# Substitutions in a helical minibinder against a VapC ribonuclease

A lone tyrosine was the only aromatic residue at the site studied on the target, a VapC toxin family PIN domain ribonuclease from a Spirochaetota bacterium. It lay in a largely helical surface mixing nonpolar and charged side chains.

Target sequence: MNLKYLLDTNILFEPLKATPSSSVMGQIRKKEGECGICSPVWHEILFGMQRLPSSNRKDIVRDYIERVIEPSMQILPYDNHTANIHACLRAESESIGRPLPFVGSQIAAIALVNDLILVTRNTKDFSIFKDLEVENWFLE

Starting binder sequence: HHLTRRERRRRRRSERRIEILNADIAHFRWLRGRVRKEKAAAEEAGGDGASRRWARRLEAFIEVISRFIEDLERQIREIKAQM

Predicted structure:
């Protein structure tokens, strides 16, 4: 498939928000079929769901993940090619005194290896990655 | 008719359970309405494949929410039948 965008956790759950961003919802609709998530993000959403107290609300979140997100998204791995790029990014950043947060730098490495645009609200956190294209879909 | 102290306690527990289930049903009905609104927006936008695929995903989720609501309503009926 022709993936162009790597989505973060916040984008995935915007459809469930009480007052979802019309900008984000428009982009999700328009870009359907061009979006993926990475395995660190997949772990994050599963962990967030699993830690909820047993409740009917936990069950509907589980069903959303299993029946909407999982079937609709290509899940991109943190593999050996990603690890090679990630190691270089971390070493370079440490050498200039700017050590990278581990999970965020995993996501950045996956986006770079796959030539994808990272979609996140936290664009500042990723500004250190010069070759990484980042978009914030909450902005019009 | 006089209820024993034990029967009053049991009835209050059942009433609290029903109250919790009704609150969950209200939340899920609200969520379903919001998802239906998003589905309608996708249908209005779409002569394109992406918008139609998104509308189908939302329809699938609406069906899940509906089945969940039906199960909670069944649980309430069962509790009331035992009161």
């Amino acid at each position: 498939m022709n993936l162009k965008y790597l989505l973060d956790t916040n984008i995935l759950f915007e459809p469930l928000k009480a007052t979802p961003s019309s900008s984000v919802m428009g982009q999700i609709r328009k870009k359907e079929g061009e979006c993926g998530i990475c395995s660190p993000v997949w772990h994050e959403i599963l962990f967030g769901m699993q830690r909820l107290p047993s409740s009917n609300r936990k069950d509907i979140v589980r069903d959303y993940i299993e029946r909407v997100i999982e079937p609709s998204m290509q899940i991109l791995p943190y593999d050996n090619h990603t690890a090679n790029i990630h190691a270089c990014l971390r070493a370079e950043s440490e050498s200039i005194g700017r050590p990278l947060p581990f999970v965020g730098s995993q996501i950045a490495a996956i986006a770079l290896v796959n030539d994808l645009i990272l979609v996140t609200r936290n664009t500042k956190d990723f500004s250190i990655f010069k070759d990484l294209e980042v978009e914030n879909w909450f902005l019009e | 008719h006089h209820l024993t102290r034990r029967e009053r306690r049991r009835r209050r527990r059942s009433e609290r359970r029903i109250e919790i289930l009704n609150a969950d049903i209200a939340h899920f009905r609200w969520l379903r309405g919001r998802v239906r609104k998003e589905k309608a927006a996708a249908e209005e936008a779409g002569g394109d494949g992406a918008s139609r695929r998104w509308a189908r995903r939302l329809e699938a989720f609406i069906e899940v929410i509906s089945r969940f609501i039906e199960d909670l309503e069944r649980q309430i009926r069962e509790i009331k039948a035992q009161m």

The 83-residue minibinder met this surface with two helices. Binding was never measured; all structures and outcomes came from structure prediction. Each mutant was built on and compared with the reference, the best design up to that point. Substitutions always refer to the binder.

## E38L/R57Q

Binder E38 rested against target M25, while binder R57 formed a salt bridge with target E32 and touched S72. The mutant was predicted to bind far more weakly. It could not be placed reliably on the target, and either substitution might have been responsible.

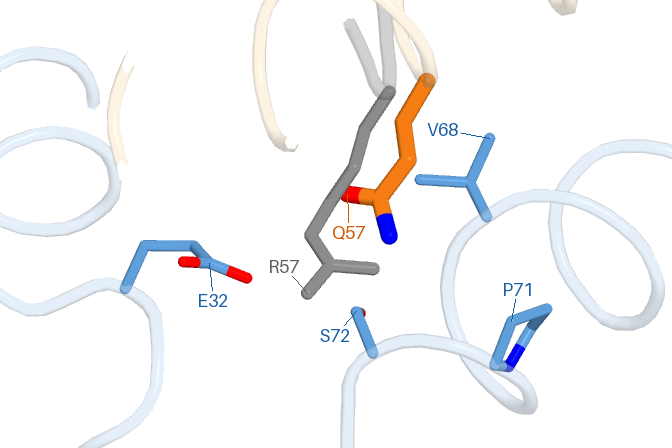
R57Q beside target E32, V68, P71 and S72, with the old side chain gray, the new one orange and target residues blue. In every panel, a dashed line is a polar contact in that particular model; the description keeps to bonds found in a majority of the models.

## A50P/R57L

Binder A50 grazed target R29, K30 and E32, and binder R57 paired with E32. Predicted affinity fell, and no dependable binding mode emerged. Leucine, like glutamine, may have been too short to span target E32 and S72, although the proline's effect was not separated.

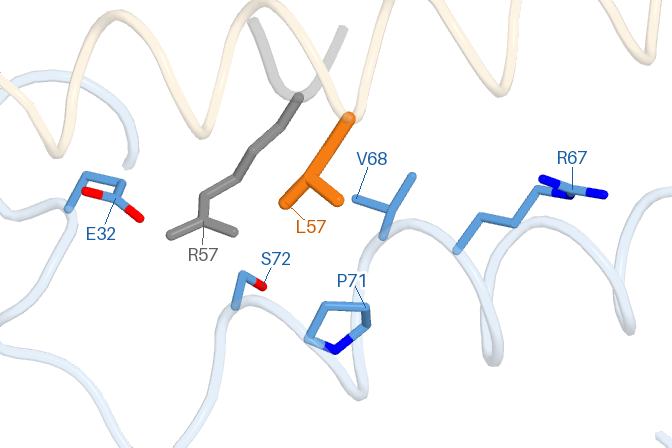
R57L with target E32, R67, V68, P71 and S72.

## F28M/A45V/A50Y/F61H

Binder F28 lay against target N56 and I60, both alanines sat near target R29, and binder F61 contacted target L16, I60, Y64 and V68. These substitutions were predicted to destabilize the complex severely. The geometry was uncertain, but polar histidine plausibly suited the nonpolar patch poorly.

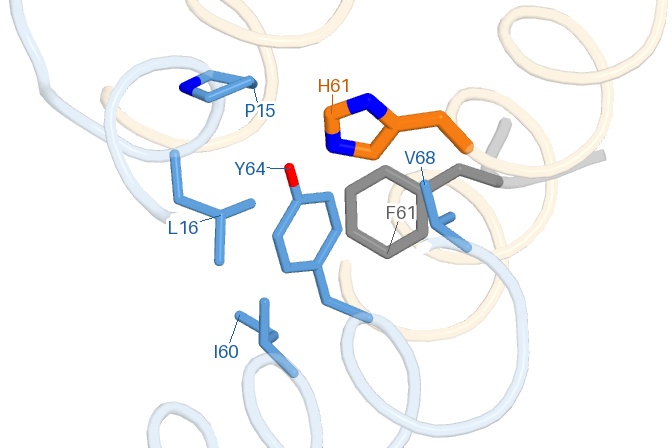
F61H among target P15, L16, I60, Y64 and V68.

## E38Y/A45Y/W54D/F61M

Binder E38 and A45 touched target M25 and R29, respectively. Binder W54 covered target P15, I28 and R29, and F61 occupied the patch around target Y64. The combination was expected to hurt badly, and gave no credible pose. Removing two aromatic rings, one for a charge, probably sacrificed nonpolar packing.

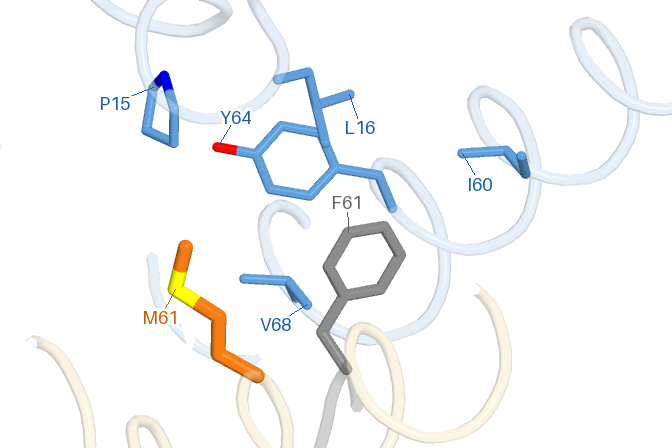
F61M among target P15, L16, I60, Y64 and V68.

## H27Q/A41Y/A45Y

Binder H27 leaned on target R57, while binder A45 and, marginally, A41 met target R29. Weaker binding was predicted. With no trustworthy placement, crowding of R29 by the tyrosines remained a conjecture.

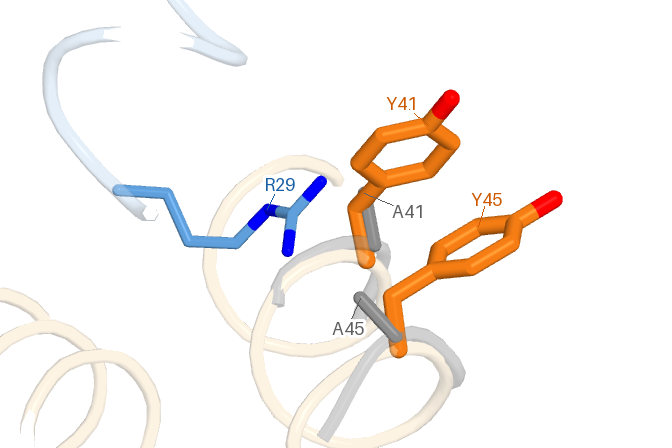
A41Y and A45Y near target R29.

## W30V/L31F

Binder W30 contacted target A18, and binder L31 contacted target L16. The pair was predicted to destabilize the complex, whose arrangement became uncertain. Shrinking one side chain while enlarging its neighbor may have spoiled the fit.

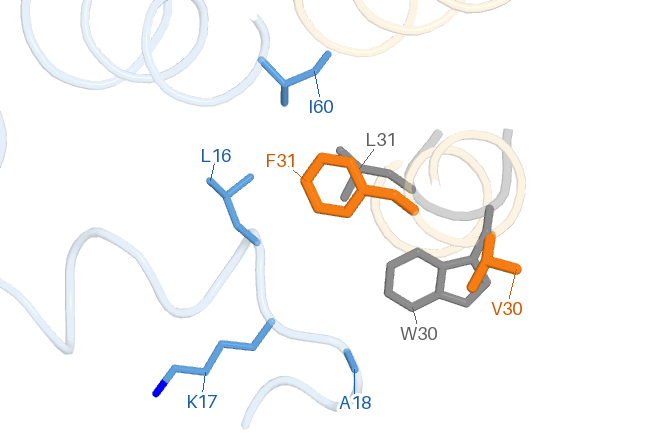
L31F and W30V with target L16, K17, A18 and I60.

## A50P/V64A

Binder A50 lay at the fringe of target R29, K30 and E32, and binder V64 met target D63 and R67. Predicted affinity rose, and this mutant became the reference. P50 packed against target E32, A64 kept valine's partners, and binder F61 gained target D63, although binder S51 drew away from R29. A smaller residue at 64 may have let the helix settle closer, but neither substitution was isolated.

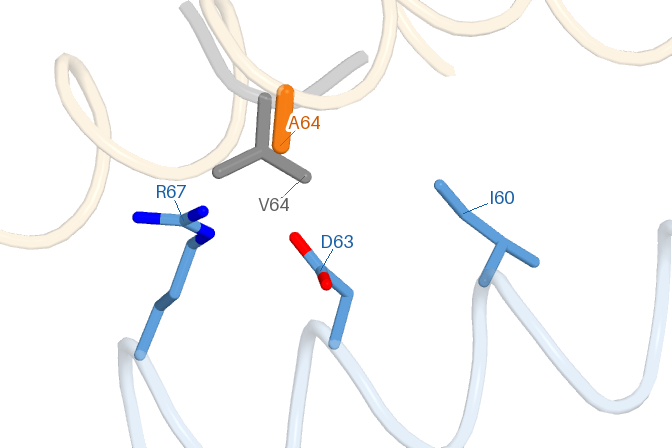
V64A facing target I60, D63 and R67.

## R57Q/I65L

Besides pairing with target E32, binder R57 now touched target P71 and S72 and hydrogen-bonded to the P71 backbone. Binder I65 contacted target I60. Much weaker binding was predicted, without a reliable pose. This second setback involving R57Q suggested that glutamine filled arginine's place poorly, though I65L may have contributed.

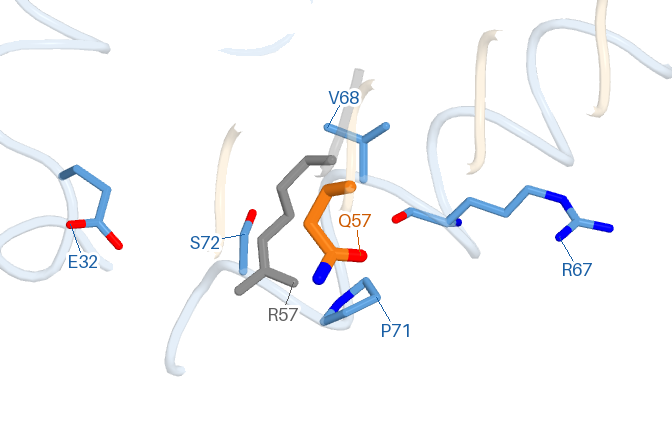
R57Q with target E32, R67, V68, P71 and S72.

## D24M/A42V

Binder D24 hydrogen-bonded to target N56, and binder A42 sat against target R29. Predicted affinity dropped sharply. No convincing complex was obtained; methionine's inability to match aspartate's hydrogen bonding was one possible cause.

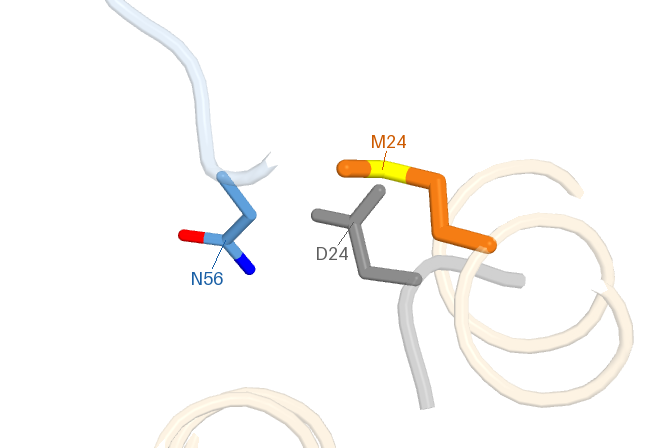
D24M beside target N56.

## R34Y/F68L

Binder R34 hydrogen-bonded to the backbone of target P15 and K17 and touched A18 and P20. Binder F68 lay across target D59, I60 and D63. The changes were expected to hurt considerably, leaving the pose unresolved. A rigid tyrosine may have been unable to reach the backbone as arginine had.

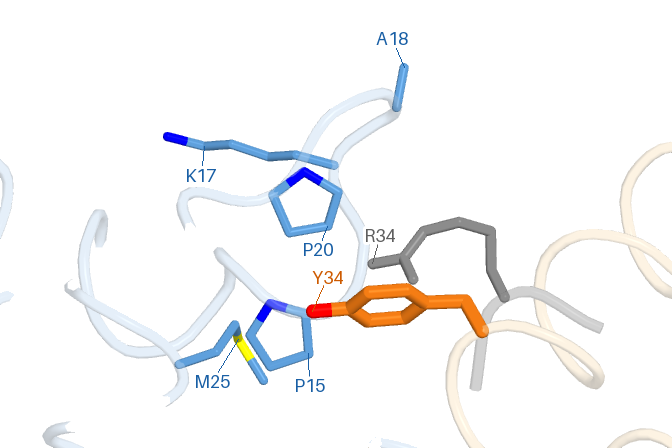
R34Y with target P15, K17, A18, P20 and M25.

## R34L/E38A

Binder R34 bonded to the target backbone at P15 and K17, near the contact of binder E38 with target M25. The mutant was predicted to bind far more weakly and could not be positioned with confidence. Neither new side chain could form hydrogen bonds, which may have mattered beside exposed backbone.

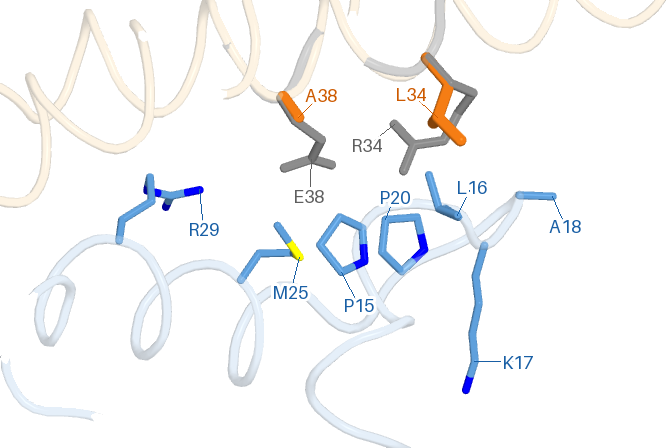
R34L and E38A, laid onto the earlier design's pose, near target P15, K17, P20 and M25.

## D24T/F28N/E38K/I65L

Binder D24 and F28 engaged target N56, binder F28 and I65 touched target I60, and binder E38 met target M25. A large destabilization was predicted. No reliable structure resulted, though reduced nonpolar cover of I60 was a plausible contributor.

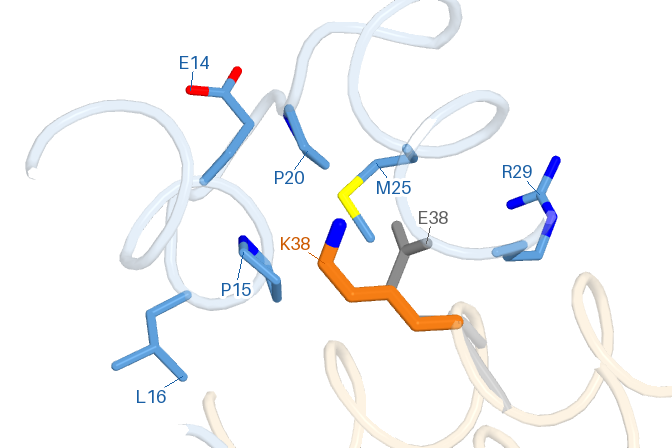
E38K, laid onto the earlier design's pose, near target E14, P15, M25 and R29.

## R34G/F61Y

Binder R34 held the target backbone at P15 and K17, while binder F61 touched target L16, I60, D63, Y64 and V68. Predicted affinity fell steeply, and the placement was doubtful. Glycine could have loosened the helix as well as removing hydrogen bonds, and tyrosine may have buried an unpaired hydroxyl.

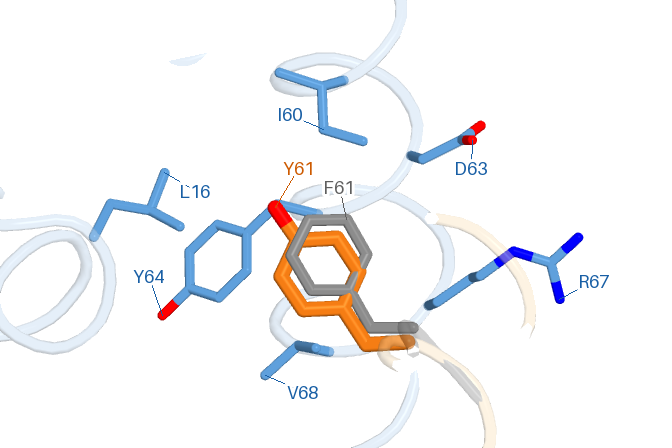
F61Y among target L16, I60, D63, Y64, R67 and V68.

## R34A/A45L/P50A/S51A

Binder R34 bonded to the target backbone, binder A45 and S51 brushed target R29, and binder P50 rested on target E32. The set was expected to hurt. L45 packed against target R29, which also gained a backbone-to-backbone hydrogen bond with A51 and a salt bridge with binder E38. A50 touched target K30 and E32. However, A34 made no lasting contact, a loss that may have outweighed these gains.

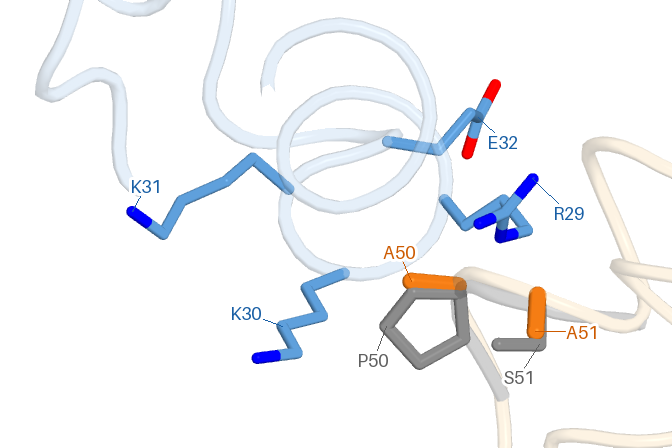
P50A and S51A beside target R29, K30, K31 and E32.

## E38K/P50E

Binder E38 contacted target M25, and binder P50 contacted target E32. The pair was predicted to destabilize the complex greatly, with no dependable pose. Repulsion was conceivable at both positions, between K38 and target R29 and between E50 and target E32.

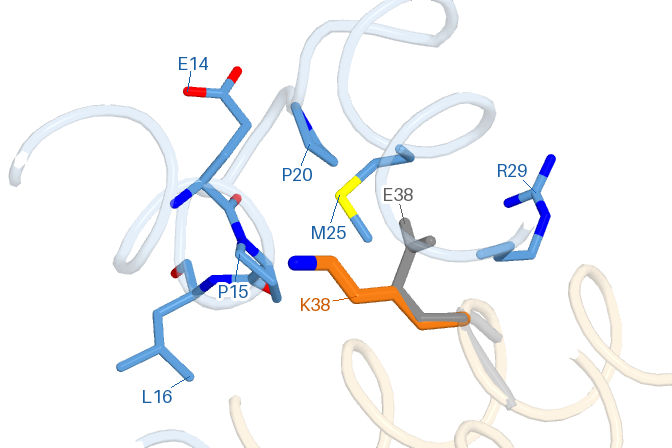
E38K, laid onto the earlier design's pose, with target E14, P15, L16, P20, M25 and R29.

## L3P/A60S/I79L

Binder L3, in a loop, and I79, in the second helix, had no persistent target contacts; binder A60 only grazed target R67. The mutant was predicted to bind more tightly and replaced the reference. S60 hydrogen-bonded to target R67, which no longer lay close to the like-charged binder R67. Target R57 gained a salt bridge with binder D24 and packing with F28. Serine seemed the likeliest contributor, since P3 and L79 stayed off the interface, but it was not tested alone.

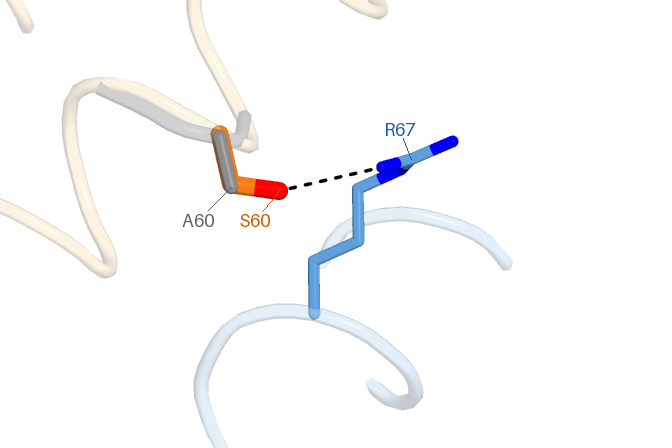
A60S beside target R67.

## R57Y/F68K

Binder R57 paired with target E32, touched P71 and bonded to its backbone. Binder F68 covered target D59, I60 and D63. Predicted affinity rose markedly, and both substitutions were carried forward.

Y57 kept the backbone hydrogen bond and packed against target E32, P71 and S72, so the salt bridge at this position was dispensable. Reach combined with hydrogen bonding might explain why tyrosine served where glutamine and leucine had not. K68 formed a salt bridge with target D59, hydrogen-bonded to N56 and still touched I60, apparently suiting this acidic edge. Binder D24, H27 and F28 lost their contacts with target R57. The gain could not be divided between the substitutions.

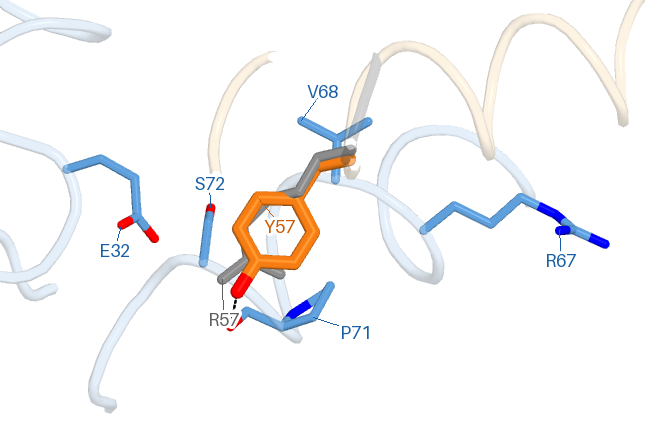
R57Y with target E32, R67, V68, P71 and S72.

## R34Q/Q75E

Binder R34 still bonded to the backbone of target P15 and K17, whereas binder Q75 had no stable partner. Predicted affinity was essentially unchanged, and the reference stood. Q34 hydrogen-bonded to the backbone of target A18 instead, and E75 made no lasting contact. A flexible hydrogen-bond donor thus seemed sufficient at 34, even without a charge.

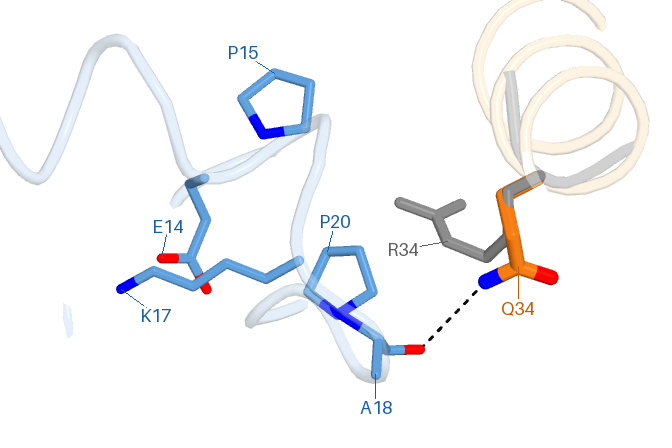
R34Q with target E14, P15, K17, A18 and P20.

## R34Q/V35L/E38H/S51A

Binder R34 engaged the target backbone at P15 and K17, and V35 had no steady partner. Binder E38 touched target M25, and binder S51 skimmed target R29. The substitutions were predicted to stabilize the complex and were retained.

Q34 again bonded to the target A18 backbone. H38 hydrogen-bonded to the backbone of target P15 and packed against P15, P20 and M25, perhaps taking over part of arginine's role. L35 grazed target P15 and L16, and A51 made a backbone-to-backbone hydrogen bond with target R29. Binder D24, H27 and F28 regained target R57, while binder F61 lost target L16 and K68 packed less against target D59. Histidine's compact, polar ring offered a plausible explanation, but its effect was not isolated.

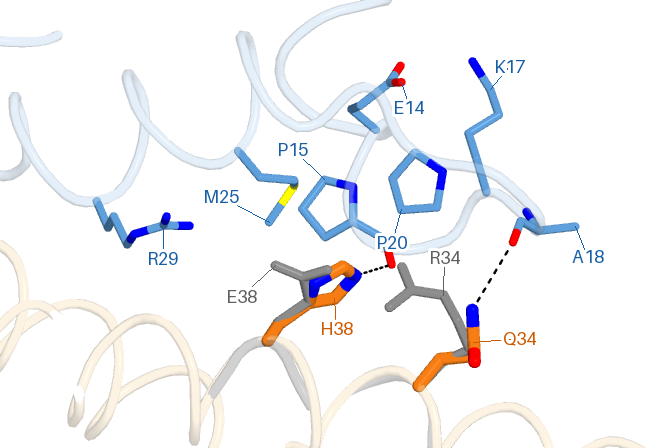
R34Q and E38H with target E14, P15, K17, A18, P20, M25 and R29.

## The resulting design and its site

This last mutant was the best overall, with a confidently modelled interface and far tighter predicted binding than the start. It carried L3P/R34Q/V35L/E38H/A50P/S51A/R57Y/A60S/V64A/F68K/I79L.

Final binder sequence: HHPTRRERRRRRRSERRIEILNADIAHFRWLRGQLRKHKAAAEEAGGDGPARRWARYLESFIEAISRKIEDLERQIRELKAQM

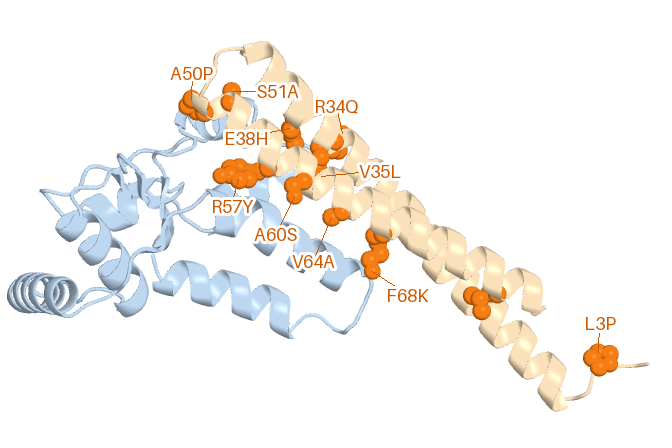
The final complex, with the target pale blue, the binder pale orange and side chains that differ from the start as orange spheres.

Because substitutions came in groups, the preferences were inferences. The predictions favored keeping an aromatic core, with binder F28 on target I60, W54 on target P15, I28 and R29, and F61 on target I60, Y64 and V68. Around it they favored polar partners: binder D24 for target N56 and R57, glutamine or arginine at 34 and histidine at 38 for the target backbone from P15 to A18, tyrosine at 57 for target P71, serine at 60 for target R67, and lysine at 68 for target N56 and D59. Compact residues at binder 50, 51 and 64 fitted the closely approaching surfaces.

The predictions disfavored mutants that replaced the core aromatics, put nonpolar residues, glycine or tyrosine at 34, used glutamine or leucine at 57, or placed lysine at 38 or larger side chains at 41, 42 and 45 near target R29. Binder R67 again lay near target R67 in the final model, a potential repulsion that no substitution at that position had tested.